A minibinder against ribosomal protein eL18

Our target was eL18, a protein of the large ribosomal subunit of Nanoarchaeum equitans. The site took in a strand at the end of its chain, along with neighbouring helices and loops.

Here is the target: MVKPTGPTDVNVRKLIRQLEKTKRPIFKYIAELLSKPKRRKKHFVVNLWKIEKHSNDGDTIIVPGKVLGSGELTKDVKVVALSFSQTALEKLKDKAIYLENFVEQAKDKKLPNTKILI

And here is the starting binder, 87 residues long: QSAYYKAIMAVKELISKGLLRDEDVDAIVAAVEDGIVEVPGPYAEVLIKIRFDENEELQKVIVPPNDLYSDEVLKKIRNFIIEFFNQ

Predicted complex (target, then binder):
Amino acid sequence: MVKPTGPTDVNVRKLIRQLEKTKRPIFKYIAELLSKPKRRKKHFVVNLWKIEKHSNDGDTIIVPGKVLGSGELTKDVKVVALSFSQTALEKLKDKAIYLENFVEQAKDKKLPNTKILI
Amino acid sequence: QSAYYKAIMAVKELISKGLLRDEDVDAIVAAVEDGIVEVPGPYAEVLIKIRFDENEELQKVIVPPNDLYSDEVLKKIRNFIIEFFNQ
């Protein structure tokens, strides 16, 4: 088997495999986004103000990358990401969910109001 | 490659070719279980809406009239996306 050419982090490669094993289109799609080389990943860094602008109460917002803490998030949403800055974690508190945990909890569930934001 | 990924690449190619200005693309939002990809503009308006069926085949491309682009440019944007999916 040929090693993926995109990500270099062992934990990210494990997550990609985990996503692909779910047999669900949403998780396969996220795996494709995570597999891209790092120089294209600038489109996968999202601040809180962008999540606030493009979400509604009850949404689950998946960012296939890193969430940064600029701005505020007042909406009642769940934010799922590969990683979070310290500032983002402090502002999000229990709204922040790591993608690896989300996949295990959600792989057999319907995902209403779930959006991928880039 | 998934249909959602193709939709994102089509938008990025529109920007690269100058048909769509990068600063007008506020985000790309995939409502994944609904088979929809939307591109909101700077005033929260939807610039582009792309819908897929259950088989990930292109079903519809909607490029609503707006104040940012002429009707002629909007037609070119819509046709480009459709042609991109036929490749």

Structures and outcomes alike were computed, not measured, with each effect judged by comparing modelled interfaces. In every round, swaps were made in the best binder so far, which I will call the reference.

1. Let us begin with p.Asp26Gln, whose predicted effect was neutral. On the binder's first strand, Asp26 had formed a salt bridge with target Lys53 and a hydrogen bond with target His54. Glutamine made only a hydrogen bond to the lysine, so the charge seemed dispensable here. The starting design remained the reference.

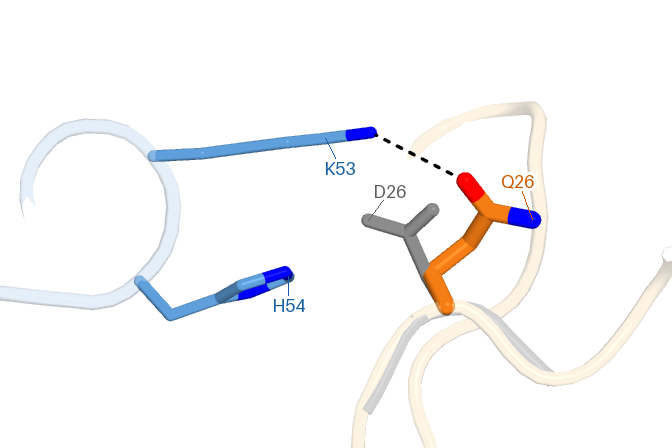
The swap p.Asp26Gln, with the old side chain in gray, the new in orange, and target Lys53 and His54 in blue. These views use one predicted model apiece and draw its polar contacts as dashes; a bond that most other predictions lack is treated as absent in the text.

2. Next came p.Ser2Asn, p.Ala30Tyr and p.Pro40Gln, which together gave a predicted gain. Binder Tyr30 kept the backbone pairing with target Ile116 and laid its ring against that residue and target Tyr29. On the binder's second strand, Gln40 hydrogen-bonded to target His54, while binder Asn2 gave up serine's bonds to target Glu32. The added packing and bonding plausibly outweighed that cost, though no single swap could take the credit. This became the reference.

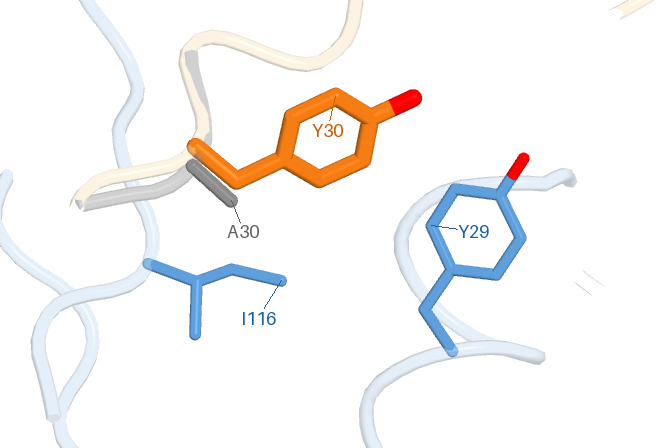
The swap p.Ala30Tyr beside target Tyr29 and Ile116.

3. For p.Glu33Trp, the predicted effect was negative. From a binder loop, glutamate had rested against target Leu111 and hydrogen-bonded to its backbone. Tryptophan lay against target Lys110 and Pro112 instead, apparently a poor exchange for that polar contact. The swap was dropped.

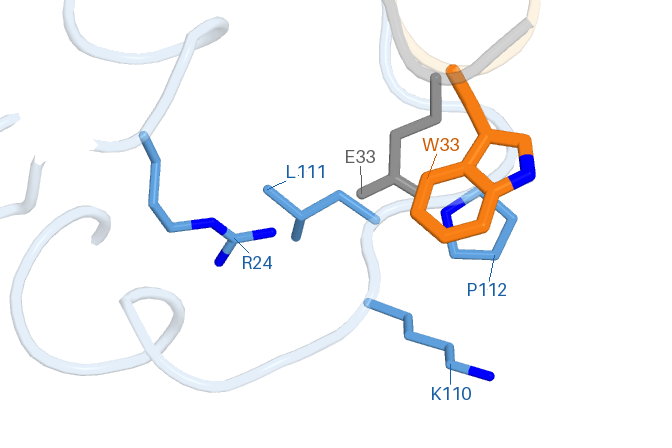
The swap p.Glu33Trp with target Arg24, Lys110, Leu111 and Pro112.

4. Combining p.Asn2Ser, p.Tyr5Phe and p.Val32Pro brought a predicted loss. Binder Ser2 regained a hydrogen bond to target Glu32, but Phe5, on the binder's first helix, lost tyrosine's contact with that glutamate and kept only target Lys36. Binder Pro32 still met target Ile26. The missing hydroxyl or a stiffer loop might have been responsible, and the reference stood.

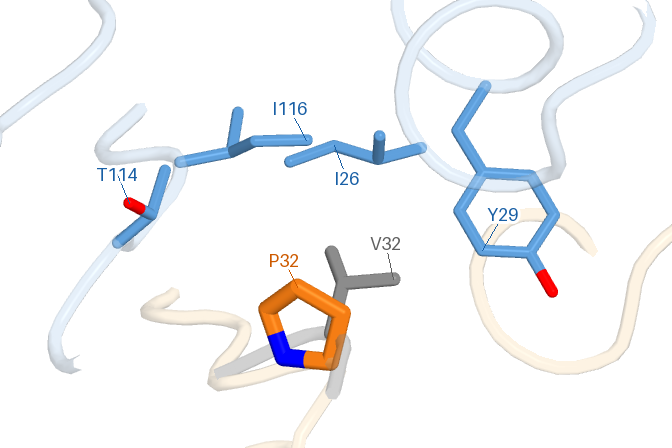
The swap p.Val32Pro among target Ile26, Tyr29, Thr114 and Ile116.

5. With p.Asn2Ser, p.Glu33Tyr and p.Pro42Asp, there was a large predicted loss. In the reference, binder Glu33 had engaged target Leu111, and the backbone of binder Pro42 had bonded to target Lys53. The variant could not be placed reliably on the target, so its contacts offered no explanation. It was set aside.

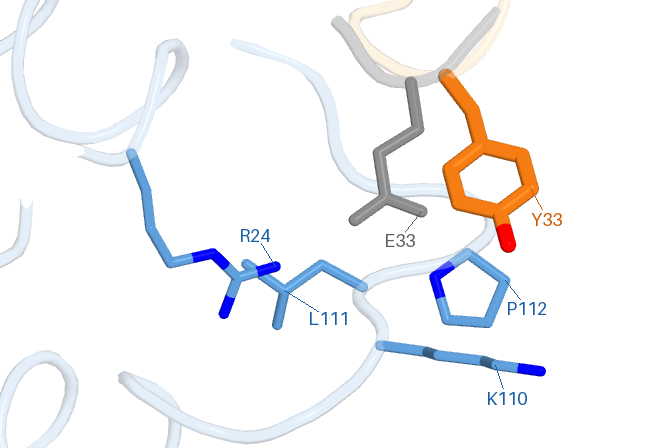
The swap p.Glu33Tyr with target Arg24, Lys110, Leu111 and Pro112.

6. Then came p.Ile8Asp, and a large predicted gain. Isoleucine had reached from the binder's first helix to target Ile118, whereas aspartate found no lasting partner. So what changed? Binder Tyr30 now packed against target Ile118. One reading is that removing the bulky isoleucine let the ring settle onto this hydrophobic patch. Asp8 joined the reference.

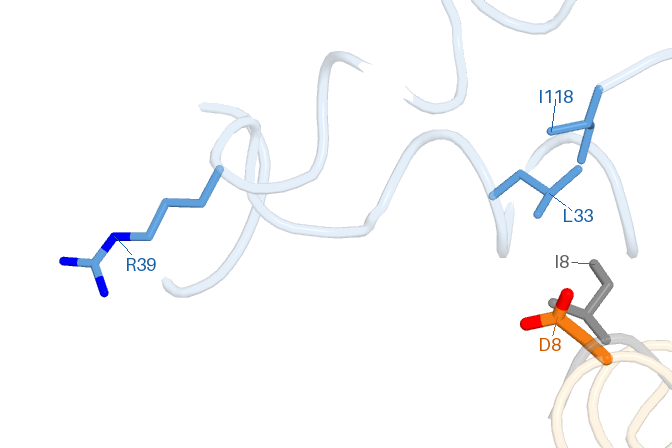
The swap p.Ile8Asp with target Leu33, Arg39 and Ile118.

7. The pair p.Glu33Gln and p.Pro42Tyr had a strongly negative predicted effect. In this reference, binder Glu33 formed a salt bridge with target Arg24, and binder Pro42 kept its backbone bond to target Lys53. Losing the charge or proline's rigidity could have mattered, but the new complex was too uncertain to tell. Neither swap was kept.

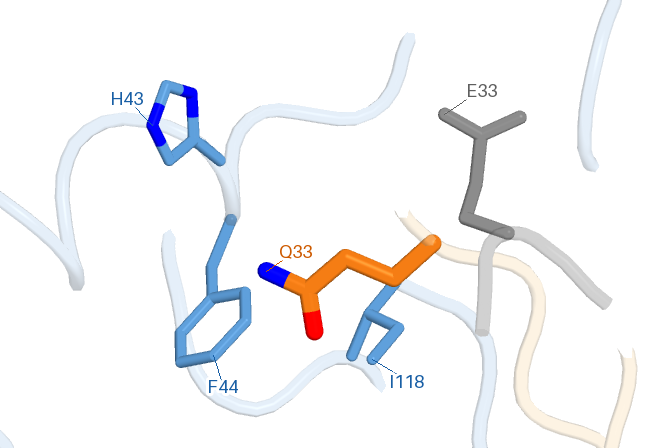
The swap p.Glu33Gln, with the old binder overlaid on the new pose, and target His43, Phe44 and Ile118.

8. For p.Asn2Ser with p.Gln40Arg, the predicted effect was positive. Binder Ser2 hydrogen-bonded to target Glu32, where asparagine had held no stable contact. Binder Arg40 kept glutamine's bond to target His54, and also packed against that histidine and bonded to its backbone. These additions apparently outweighed any repulsion from nearby target Lys115. Both swaps entered the reference, their separate shares unknown.

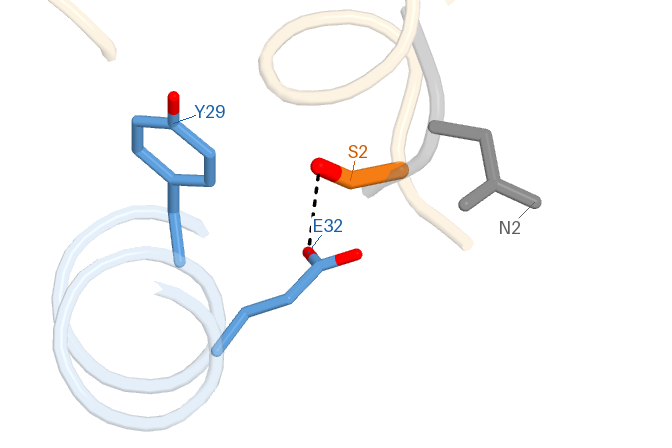
The swap p.Asn2Ser near target Tyr29 and Glu32.

9. Together, p.Gln1His and p.Asp26Tyr produced a large predicted loss. Binder position 1 only grazed target Glu32 either way. Binder Tyr26 kept the backbone bond to target Lys50 but lost aspartate's links to target Lys53 and His54. Since glutamine had been tolerated, I would suspect bulk or lost polar bonding more than charge, though the swap was not tested alone. The reference stayed.

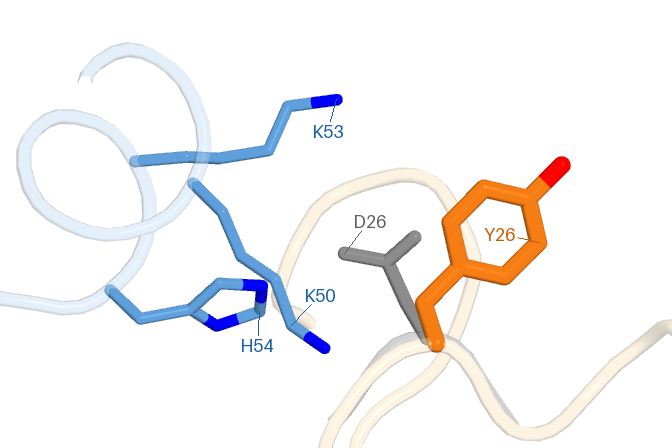
The swap p.Asp26Tyr beside target Lys50, Lys53 and His54.

10. The swap p.Asp8Asn was predicted to be neutral. Aspartate had brushed target Tyr29, and asparagine brushed both it and target Ile118. This suggested that the earlier gain owed more to removing isoleucine than to adding a charge. The reference kept Asp8.

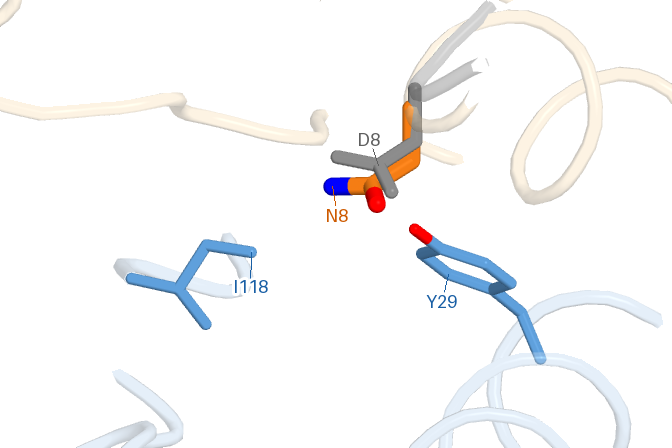
The swap p.Asp8Asn near target Tyr29 and Ile118.

11. On its own, p.Val32Pro gave a large predicted loss. Valine had nestled against target Pro25 and Ile26, and proline reached only the latter. Hydrogen bonds disappeared elsewhere too, including the backbone pairing of binder Ile28 with target Ile118. Proline's constrained backbone may have pulled the adjoining strand out of line, and it was not carried forward.

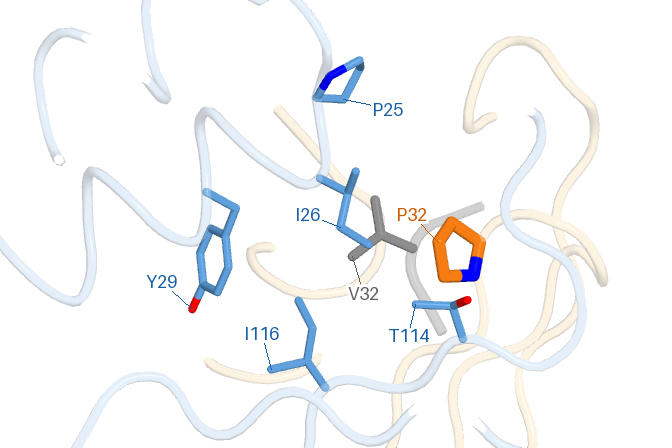
The swap p.Val32Pro among target Pro25, Ile26, Tyr29, Thr114 and Ile116.

12. What about p.Ala44Tyr? The predicted effect was negative. This alanine, in a binder loop, had fitted against target Lys53 and His54, while tyrosine met only the lysine. The ring was probably too large for the spot, and contacts gained elsewhere did not compensate. Alanine stayed.

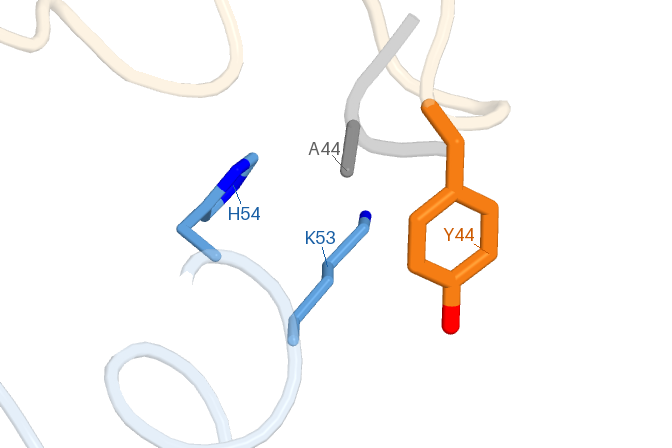
The swap p.Ala44Tyr beside target Lys53 and His54.

13. At the binder's tip, p.Gln1Met made essentially no predicted difference. Both side chains merely skimmed target Glu32, as one might expect at an interface's edge. Binder Tyr5 picked up extra packing without evident benefit, and the reference was unchanged.

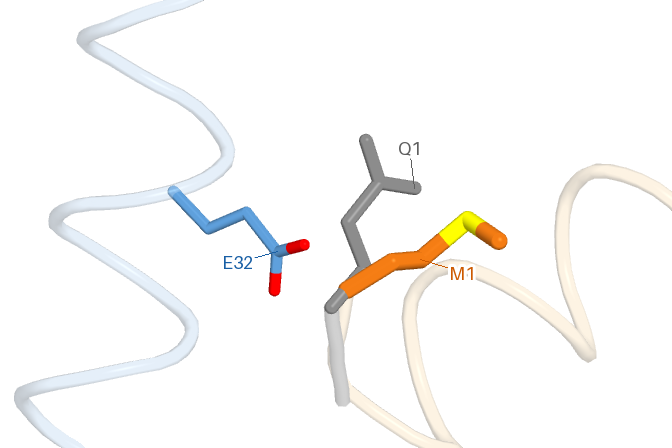
The swap p.Gln1Met near target Glu32.

14. With p.Val29Phe and p.Ala44Gln, the predicted effect was strongly negative. Binder Val29 had leaned on target Lys115, and phenylalanine also reached target His54 and Leu117. Meanwhile, binder Gln44 lost alanine's contact with that histidine, and binder Arg40 lost its bond to the histidine's backbone. Either larger side chain might have crowded this corner, and neither was kept.

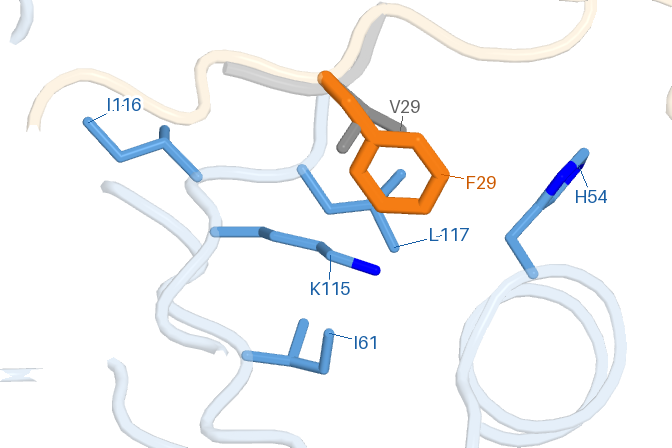
The swap p.Val29Phe among target His54, Ile61, Lys115, Ile116 and Leu117.

15. The swaps p.Ile28Met and p.Glu56Tyr led to a large predicted loss. The backbone of binder Ile28 had paired with target Ile118, but Met28 paired with target Thr114 and Ile116, and the binder sat differently. The faint contact of binder loop position 56 moved from target Pro25 to Lys53. The strand seemed to have slipped out of register, though either swap could have caused that. Both were dropped.

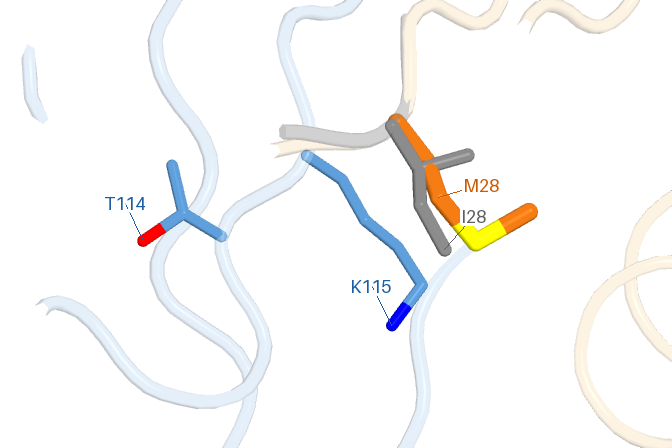
The swap p.Ile28Met, with the old binder overlaid on the new pose, and target Thr114 and Lys115.

The best design overall was therefore the reference from round 8, a large predicted gain over the start, with a confidently modelled interface. It differed from the start by p.Ile8Asp, p.Ala30Tyr and p.Pro40Arg, position 2 having returned to serine.

Here is its sequence: QSAYYKADMAVKELISKGLLRDEDVDAIVYAVEDGIVEVRGPYAEVLIKIRFDENEELQKVIVPPNDLYSDEVLKKIRNFIIEFFNQ

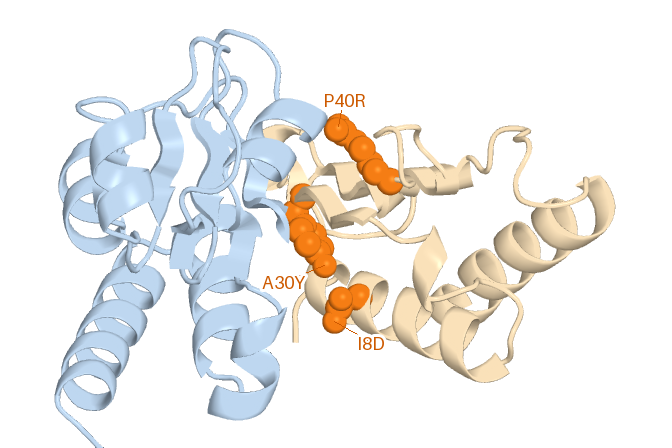
The whole final complex, with the target in pale blue, the binder in pale orange, and side chains that differ from the start as orange spheres.

So what did this target want? At the centre, the predictions favored a binder strand whose positions 28 and 30 paired with the backbone of target Ile118 and Ile116. They favored tyrosine at binder position 30, covering those isoleucines and target Tyr29, together with a small polar residue at binder position 8.

Around target Lys53 and His54, the favored binder offered aspartate or glutamine at 26, a long hydrogen-bond donor such as arginine at 40, and a small alanine at 44. Across the site, it set hydrophobic Val32 against target Pro25 and Ile26, acidic Glu33 against target Arg24, and hydroxyl-bearing Ser2 and Tyr5 against target Glu32.

The predictions disfavored proline at binder position 32 and large aromatic rings at 33 or 44. They also argued against aromatics at 26 or 29 and against replacing binder Ile28 or Pro42, although that evidence came only from combined swaps.